# Nanobody changes at the surface of an Alloalcanivorax thioredoxin family protein

The target was a thioredoxin family protein from Alloalcanivorax. Its site consisted mostly of loops, with a few helical residues, and combined a hydrophobic patch, exposed backbone and several acidic side chains.

Target sequence: RPAADGEHGPWVSLAGHGPLRDALAASADADRPVLVDFFAEWCVACKVMEDTTLADPEVLEAMAGFDLYRVDITEINDENQKIMAEYNIFGLPSFVFFDRDGREVPDARVLGEMDSERFLKHLDNKILPATGS

Starting nanobody sequence: QVQLVESGGGLVQAGGSLRLSCAASGSVKYVGRMGWYRQAPGKQRELVAVIYGEDKKKYADSVEGRSTISSDNAKNTVYLQLSSLKPEDTAVYYCNAWISLSSDGSVFFMYWGQGTQVTVSS

Folding the sequences together gives this model.
Amino acid sequence: RPAADGEHGPWVSLAGHGPLRDALAASADADRPVLVDFFAEWCVACKVMEDTTLADPEVLEAMAGFDLYRVDITEINDENQKIMAEYNIFGLPSFVFFDRDGREVPDARVLGEMDSERFLKHLDNKILPATGS
Amino acid sequence: QVQLVESGGGLVQAGGSLRLSCAASGSVKYVGRMGWYRQAPGKQRELVAVIYGEDKKKYADSVEGRSTISSDNAKNTVYLQLSSLKPEDTAVYYCNAWISLSSDGSVFFMYWGQGTQVTVSS
């Protein structure tokens, strides 16, 4: 893809409970692990993560085998309330990892800003072993 | 710990006005977004007005032109002025806020107030 298409890089933006559930199911059917980034437009910490850690080439390389979804919960509407309830989202930014079978990787969520060094260590220690990546 | 404390609700005649207040108490370091939602009996909770950043505001269509949201950042307080009130504005009004307790603003948590009843009689 052209570099101009990469405002959010390899991330796929999803809106609504149904589309998120369907995307997770499709990734599991394709035998791919997933990272979901839950964010809001007003969230400065979310923007810092996007511009720093999630843009780091080493992080992107480590995540090359993952489907990457971003879900905007700026508004507290019916769809986003379903998302927050189902996935237990009560803090931002929230980063939730799913294995190749579509199961959330236990005890592996990242809540709040995390720099690249810590994020890579988290991937190495918790995520990659659980996802076969 | 954070608590959101609403005030200013009550009974008012149609065409009247109310000013709602919501103060965030506790060790608040940063406010990401504060606003008002409302829920009438048998209906879903809906946005009324929200403020974030220095002067970014959003209003529901049903109150556009009849409401003003404002903030006092020194007091971690948001205000909602409602005017030209209609019976369909009758609802419990809830304060909602995303707040960081950390000095670096690295994470925000969501809080709801207990709600304040607004009743508009004809």

All structures and binding effects described here came from computation, and none was measured in an experiment. Residues were numbered sequentially along each chain, with no antibody scheme, and belong to the binder unless labelled as the target's.

In the starting design, CDR3 formed backbone hydrogen bonds from Ser106, Phe108 and Met110 to target Glu113, Leu92 and Phe90, respectively, while Trp98 lay against the hydrophobic patch. Arg33 in CDR1 and Lys58 in CDR2 made salt bridges to target Glu75. Each mutant was built on and compared with the best design so far, called the incumbent.

1. The Lys58→Asn/Phe108→Tyr variant showed reduced predicted binding to the target. Asn58 gave up the salt bridge to target Glu75, whereas Tyr108 kept the contact with target Trp42 and the backbone bond to target Leu92. The lost charge pair was a plausible cause, although neither change was tested alone. The starting design remained the incumbent.

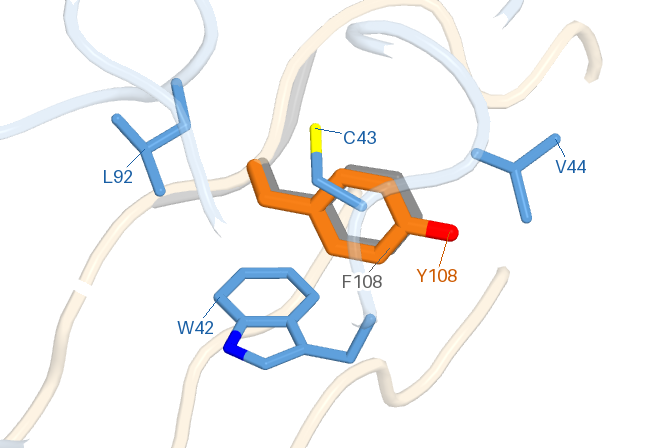
Phe108→Tyr beside target Trp42, Cys43, Val44 and Leu92, with the old side chain gray, the new one orange and target residues blue. Dashes in these pictures mark polar contacts in a single prediction; the text counts only contacts that most of the models share.

2. The Trp98→Phe/Ser106→Ala/Val107→Thr mutant looked like a step backward in the model. The smaller ring at 98 reached target Ile76 but no longer covered target Ile73, Phe90 or Gly91. Ala106 kept its backbone bond, and Thr107 still lay against target Leu111 and Gly112. Poorer coverage of the patch may have been responsible, though Arg33 also lost its salt bridge.

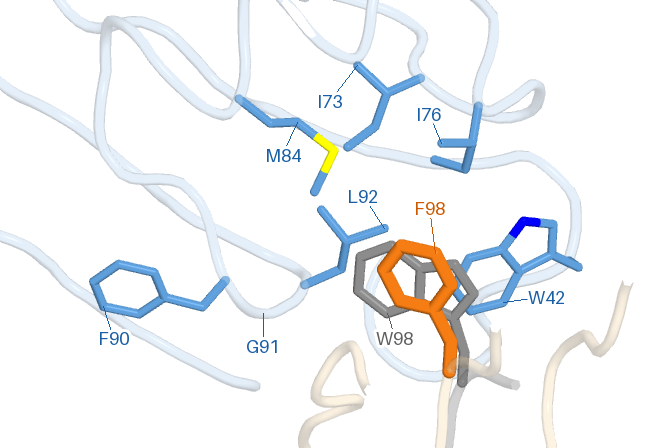
Trp98→Phe among target Trp42, Ile73, Ile76, Met84, Phe90, Gly91 and Leu92.

3. With the incumbent as the baseline, Lys58→Trp/Phe109→Ser lowered predicted affinity. Trp58 traded the salt bridge for packing against target Ile76 and a hydrogen bond to its backbone, and Arg33 lost its own polar contacts. In CDR3, Phe109 had rested on target Phe90 and Leu111, a nonpolar surface that the small, polar serine left largely uncovered. Either set of losses could have mattered.

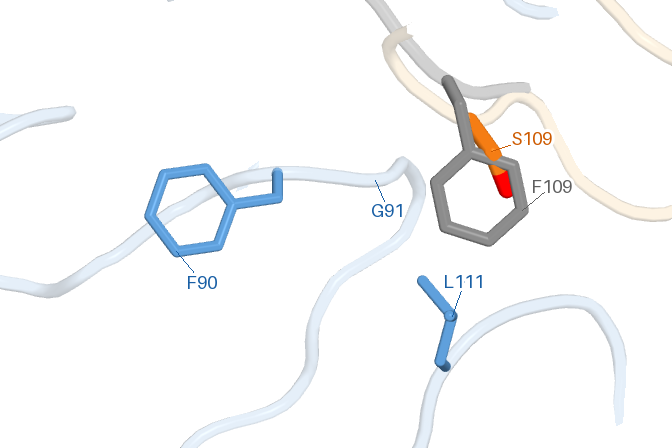
Phe109→Ser near target Phe90, Gly91 and Leu111.

4. If Lys58→Asn/Phe109→His was made, binding was expected to be poorer. Asn58 held no lasting contact in place of the salt bridge. His109 touched target Gly91 instead of target Phe90 and Leu111, which suggested that a more polar ring was a poor substitute between those hydrophobic side chains.

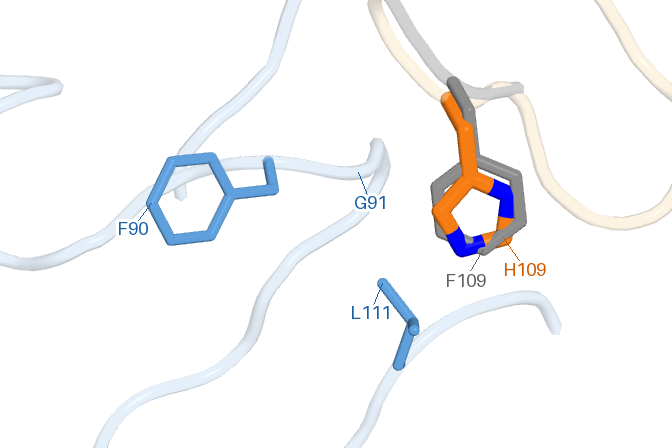
Phe109→His with target Phe90, Gly91 and Leu111.

5. As for Val107→Leu/Phe109→Ala, the nanobody ended up binding far worse in the prediction. Leu107 kept valine's contacts and extended to target Gly91 and Leu92, while Ala109 lost target Leu111 and only grazed target Phe90. The added contact evidently did not make up for the missing ring, and extra bulk at 107 may itself have been unwelcome.

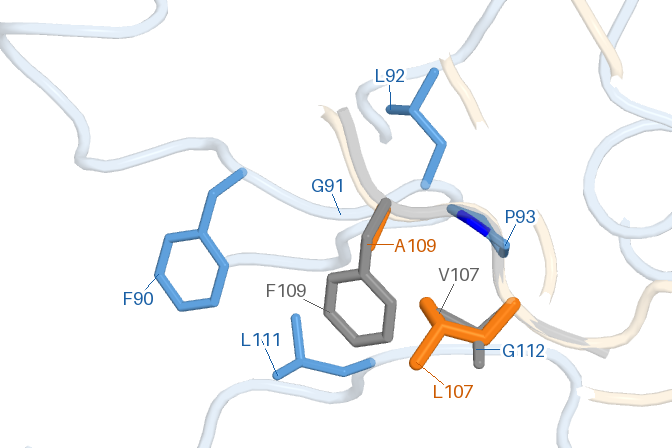
Val107→Leu and Phe109→Ala against target Phe90 to Pro93, Leu111 and Gly112.

6. The Gly32→Leu/Phe109→Ala variant showed greatly reduced predicted binding. Gly32 in CDR1 had sat just within reach of target Trp42, and Phe109 had covered target Phe90 and Leu111. The mutant could not be placed reliably on the target, so there were no new contacts to interpret.

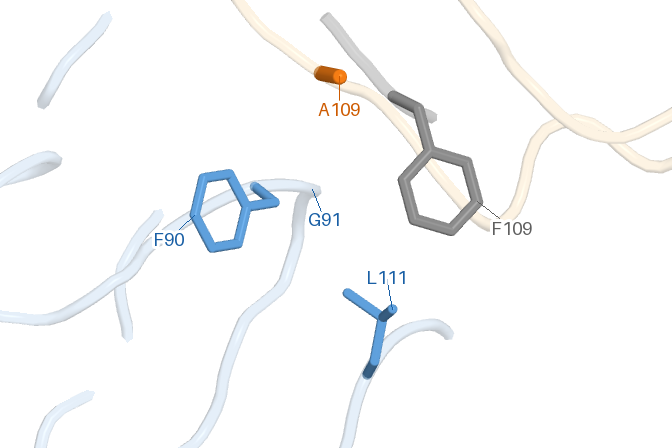
Phe109→Ala shown with target Phe90, Gly91 and Leu111.

7. The Arg33→Pro/Lys58→Asn mutant looked like an improvement in the model. The salt bridges to target Glu75 disappeared, as did the hydrogen bond to target Thr74. Pro33 kept arginine's contact with target Trp42 and settled against target Ile76, joined there by framework Leu47 and CDR2 Val50. Leu47 also gained a backbone hydrogen bond to target Asp78. Nonpolar packing seemed to outweigh the charge pairs, and both changes were carried forward in the new incumbent.

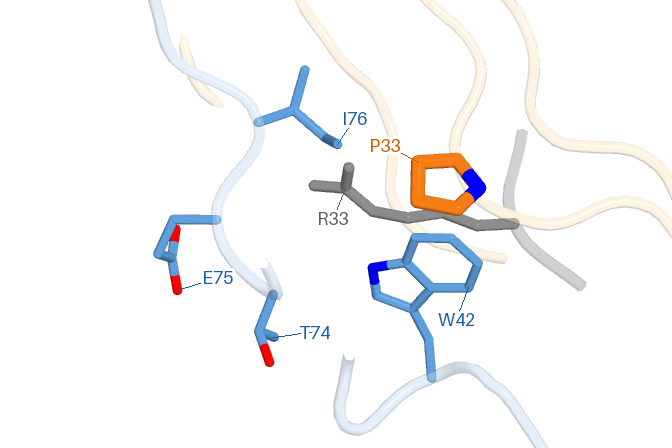
Arg33→Pro beside target Trp42, Thr74, Glu75 and Ile76.

8. Against the new incumbent, Pro33→Lys/Ser106→Asn/Phe108→Glu sharply lowered predicted affinity. Asn106 added a hydrogen bond to target Glu113, and Glu108 bonded to the backbone of target Val44 and Ala45. However, position 108 lost target Trp42, and although Lys33 kept proline's partners, Leu47 and Val50 came away from target Ile76. The new polar bonds apparently could not repay the lost packing and the cost of bringing charges near a hydrophobic surface.

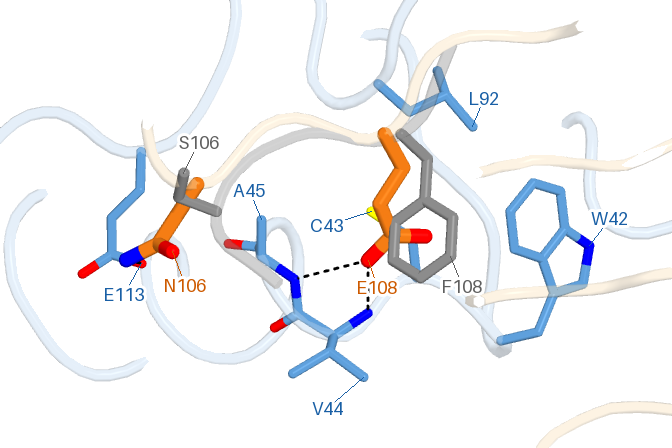
Phe108→Glu and Ser106→Asn with target Trp42 to Ala45, Leu92 and Glu113.

9. If Pro33→Lys/Trp98→Phe/Phe108→Leu was made, binding was expected to be much poorer. Leu108 preserved the old contacts, but Phe98 fell short of target Phe90 and Gly91, as in mutant 2. Positions 33, 47 and 50 all lost target Ile76. The damage therefore probably came from position 33, position 98 or both.

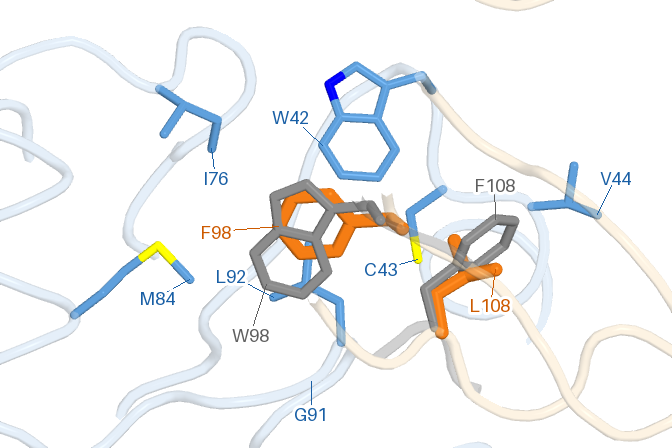
Trp98→Phe and Phe108→Leu among target residues including Trp42, Ile76, Met84 and Leu92.

10. As for Asp55→Gly/Ser106→Gly/Phe109→Leu, the nanobody ended up with better predicted binding. Position 55 in CDR2 had no stable contact before or after, Gly106 kept only the backbone bond to target Glu113, and Leu109 lightly brushed target Leu111 where phenylalanine had packed. These local contacts did not explain the gain. It may have been indirect, since Tyr52 regained target Trp42 and Trp98 regained target Ile73. This mutant became the incumbent, with all three changes retained.

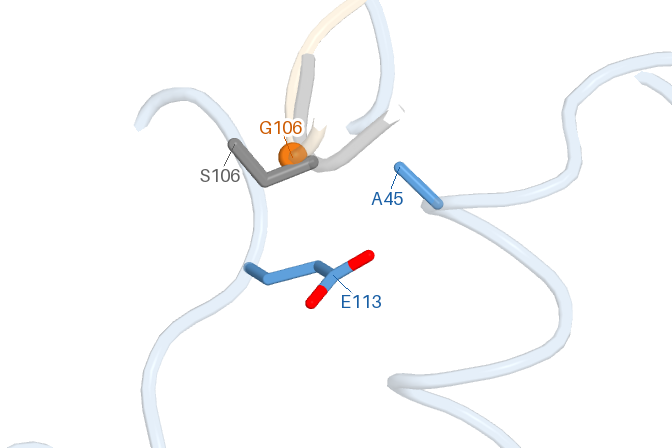
Ser106→Gly near target Ala45 and Glu113.

11. The Lys57→Thr/Phe108→Tyr variant showed essentially unchanged predicted binding. Neither residue at CDR2 position 57 engaged the target. Tyr108 kept phenylalanine's contacts with target Trp42, Cys43 and Leu92 and also reached target Val44. The hydroxyl appeared to be tolerated without clear benefit, and the incumbent stayed.

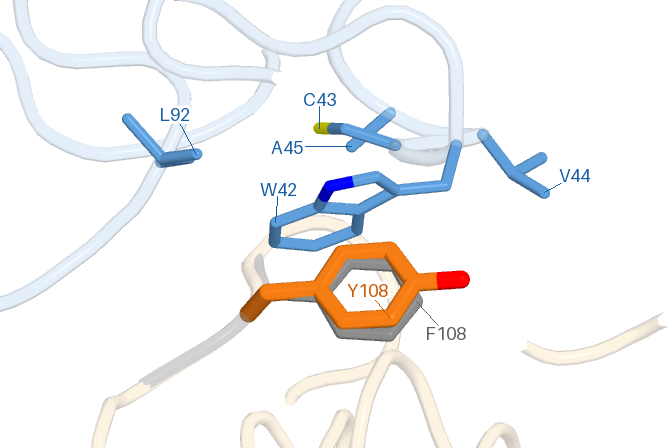
Phe108→Tyr alongside target Trp42 to Ala45 and Leu92.

12. In the model, the Tyr52→Glu/Met110→Phe mutant looked like a wash. Glu52 surrendered tyrosine's hold on target Trp42 and Ile76 and lay near the like-charged target Glu75, and Leu47 lost its contacts too. Phe110 kept the backbone bond to target Phe90 and spread over target Ile76, Gln81 and Met84. Gains and losses may have cancelled, and neither change was kept.

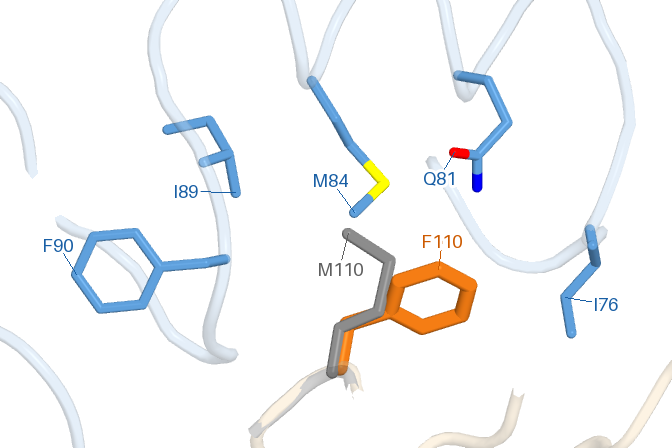
Met110→Phe among target Ile76, Gln81, Met84, Ile89 and Phe90.

13. Relative to the incumbent, Pro33→Leu/Val107→Phe greatly lowered computed affinity. Leu33 touched only target Trp42, and Leu47 and Val50 again left target Ile76, so hydrophobicity alone did not seem to reproduce proline's fit. Phe107 added target Gly91, Leu92 and Pro93 to its contacts. As in mutant 5, a wider reach from 107 accompanied a large loss without being isolated as its cause.

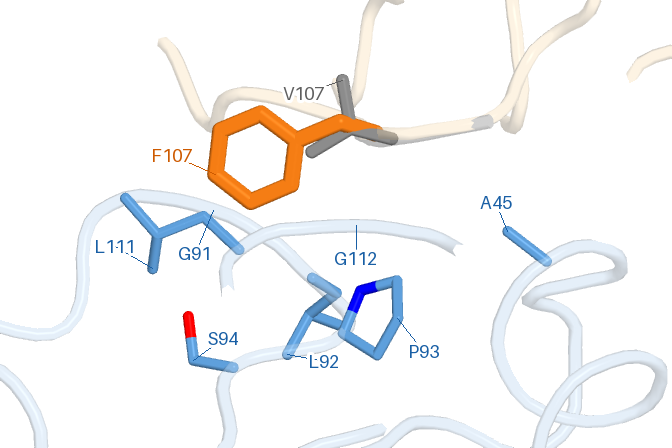
Val107→Phe with target Ala45, Gly91 to Ser94, Leu111 and Gly112.

14. If Pro33→Glu/Tyr52→Asp/Gly106→Leu was made, binding was expected to be weaker. Leu106 kept its backbone bond and gained packing against target Ala45 and Glu113, but positions 33, 47, 50 and 52 all let go of target Ile76. Carboxylates were probably ill suited to a nonpolar side chain flanked by target Glu75 and Asp78.

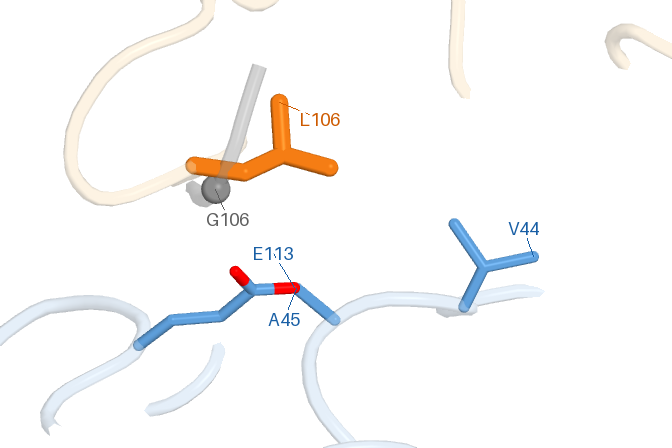
Gly106→Leu beside target Val44, Ala45 and Glu113.

15. As for Gly106→Tyr/Val107→Ile/Leu109→Gln, the nanobody ended up binding worse in the model. Tyr106 leaned on target Ala45 and lost the backbone bond to target Glu113. Ile107 matched valine's contacts, while the polar Gln109 lost leucine's light touch on target Leu111. The contacts thus pointed to 106 or 109 as the likelier cause.

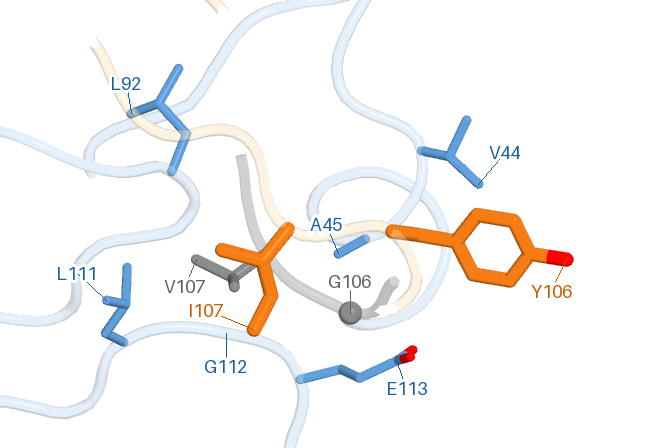
Val107→Ile and Gly106→Tyr near target Val44, Ala45, Leu92 and Leu111 to Glu113.

16. The Val107→Ile/Phe108→Tyr/Leu109→Ser variant showed reduced predicted binding. Ile107 again behaved like valine, and Tyr108 added target Val44 and a hydrogen bond to the backbone of target Trp42. Ser109 could not reach target Leu111, Gly106 switched its backbone bond from target Glu113 to target Ala45, and Tyr52 left target Trp42. As in mutant 15, CDR3 may have loosened along target Leu111 to Glu113.

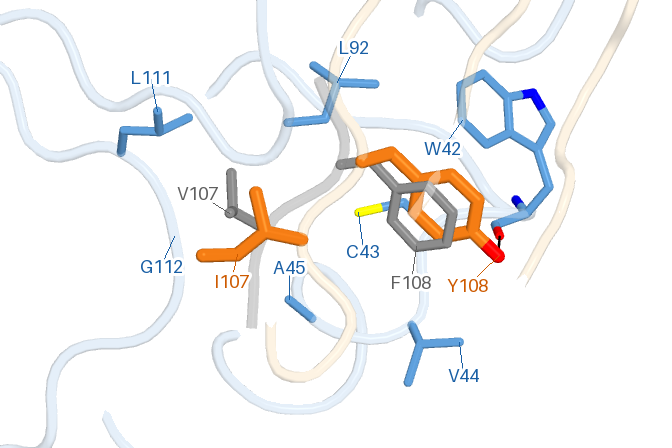
Phe108→Tyr and Val107→Ile with target Trp42 to Ala45, Leu92, Leu111 and Gly112.

17. The Asn58→Asp/Ser102→Arg mutant looked no better or worse than the incumbent in the prediction. Neither CDR2 position 58 nor CDR3 position 102 made a persistent contact before or after, which probably explained why the new charges mattered little. The changes were not adopted.

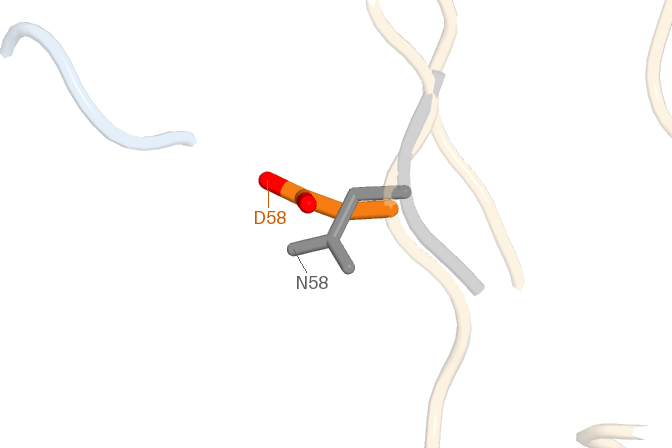
Asn58→Asp, with no target residue near enough to be drawn.

18. With the incumbent as the baseline, Val50→Ser/Tyr52→Phe/Phe108→Thr kept predicted affinity about level. Ser50 still met target Ile76, whereas Phe52 retained only target Trp42. Thr108 lost the ring's packing against target Trp42 and Cys43 but kept the backbone bond to target Leu92. New hydrogen bonds from Tyr30 to target Val44 and from Tyr37 to target Gln81 may have compensated. The incumbent was retained.

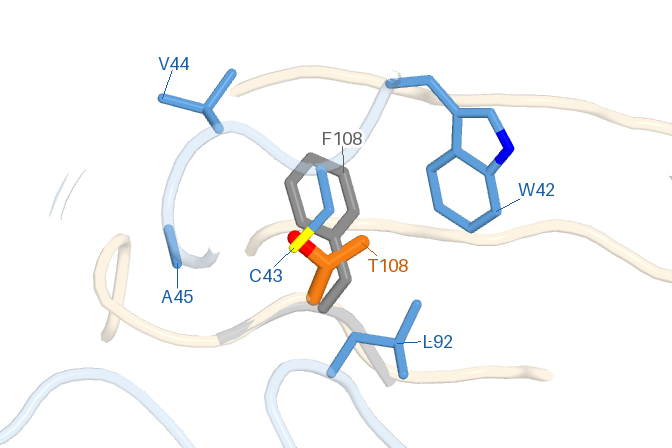
Phe108→Thr next to target Trp42 to Ala45 and Leu92.

The best design overall was mutant 10, which carried Arg33→Pro/Asp55→Gly/Lys58→Asn/Ser106→Gly/Phe109→Leu. It was predicted to bind far better than the starting nanobody, and its interface was modelled with confidence.

Final sequence: QVQLVESGGGLVQAGGSLRLSCAASGSVKYVGPMGWYRQAPGKQRELVAVIYGEGKKNYADSVEGRSTISSDNAKNTVYLQLSSLKPEDTAVYYCNAWISLSSDGGVFLMYWGQGTQVTVSS

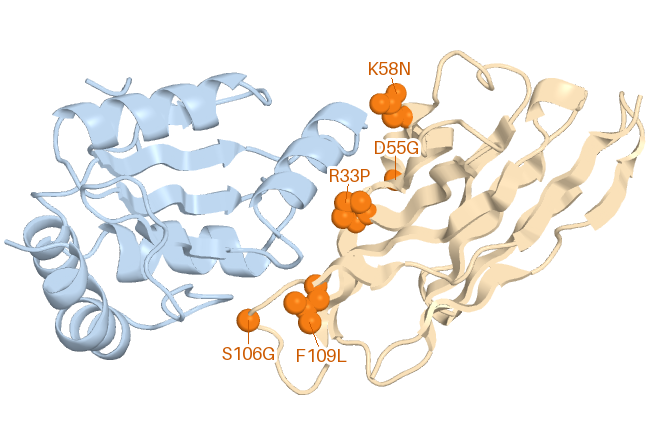
The whole final complex, with the target pale blue, the binder pale orange and side chains that differ from the start as orange spheres.

Taken together, the predictions favored a binder that covered target Trp42, Ile76 and the neighboring hydrophobic patch while pairing CDR3 with the target's backbone. Tryptophan at 98 spanned the patch more fully than phenylalanine. Compact proline at 33, with Leu47, Val50 and Tyr52, surrounded target Ile76, and the salt bridges to target Glu75 proved dispensable. Every mutant that replaced Pro33 or Trp98 fared worse, although each also carried other changes.

Along CDR3, the predictions favored keeping the backbone bonds from 106, 108 and 110 to target Glu113, Leu92 and Phe90. The preferred side chains were small at 106, valine-sized at 107, and hydrophobic and long enough to reach target Leu111 at 109. There was more latitude at 108 and 110, where tyrosine or threonine at the former and phenylalanine at the latter appeared in mutants that held level. The changes to avoid, as far as combined mutants could show, were charged or bulkier residues at 33, a smaller ring at 98, leucine or phenylalanine at 107, and small or polar residues at 109.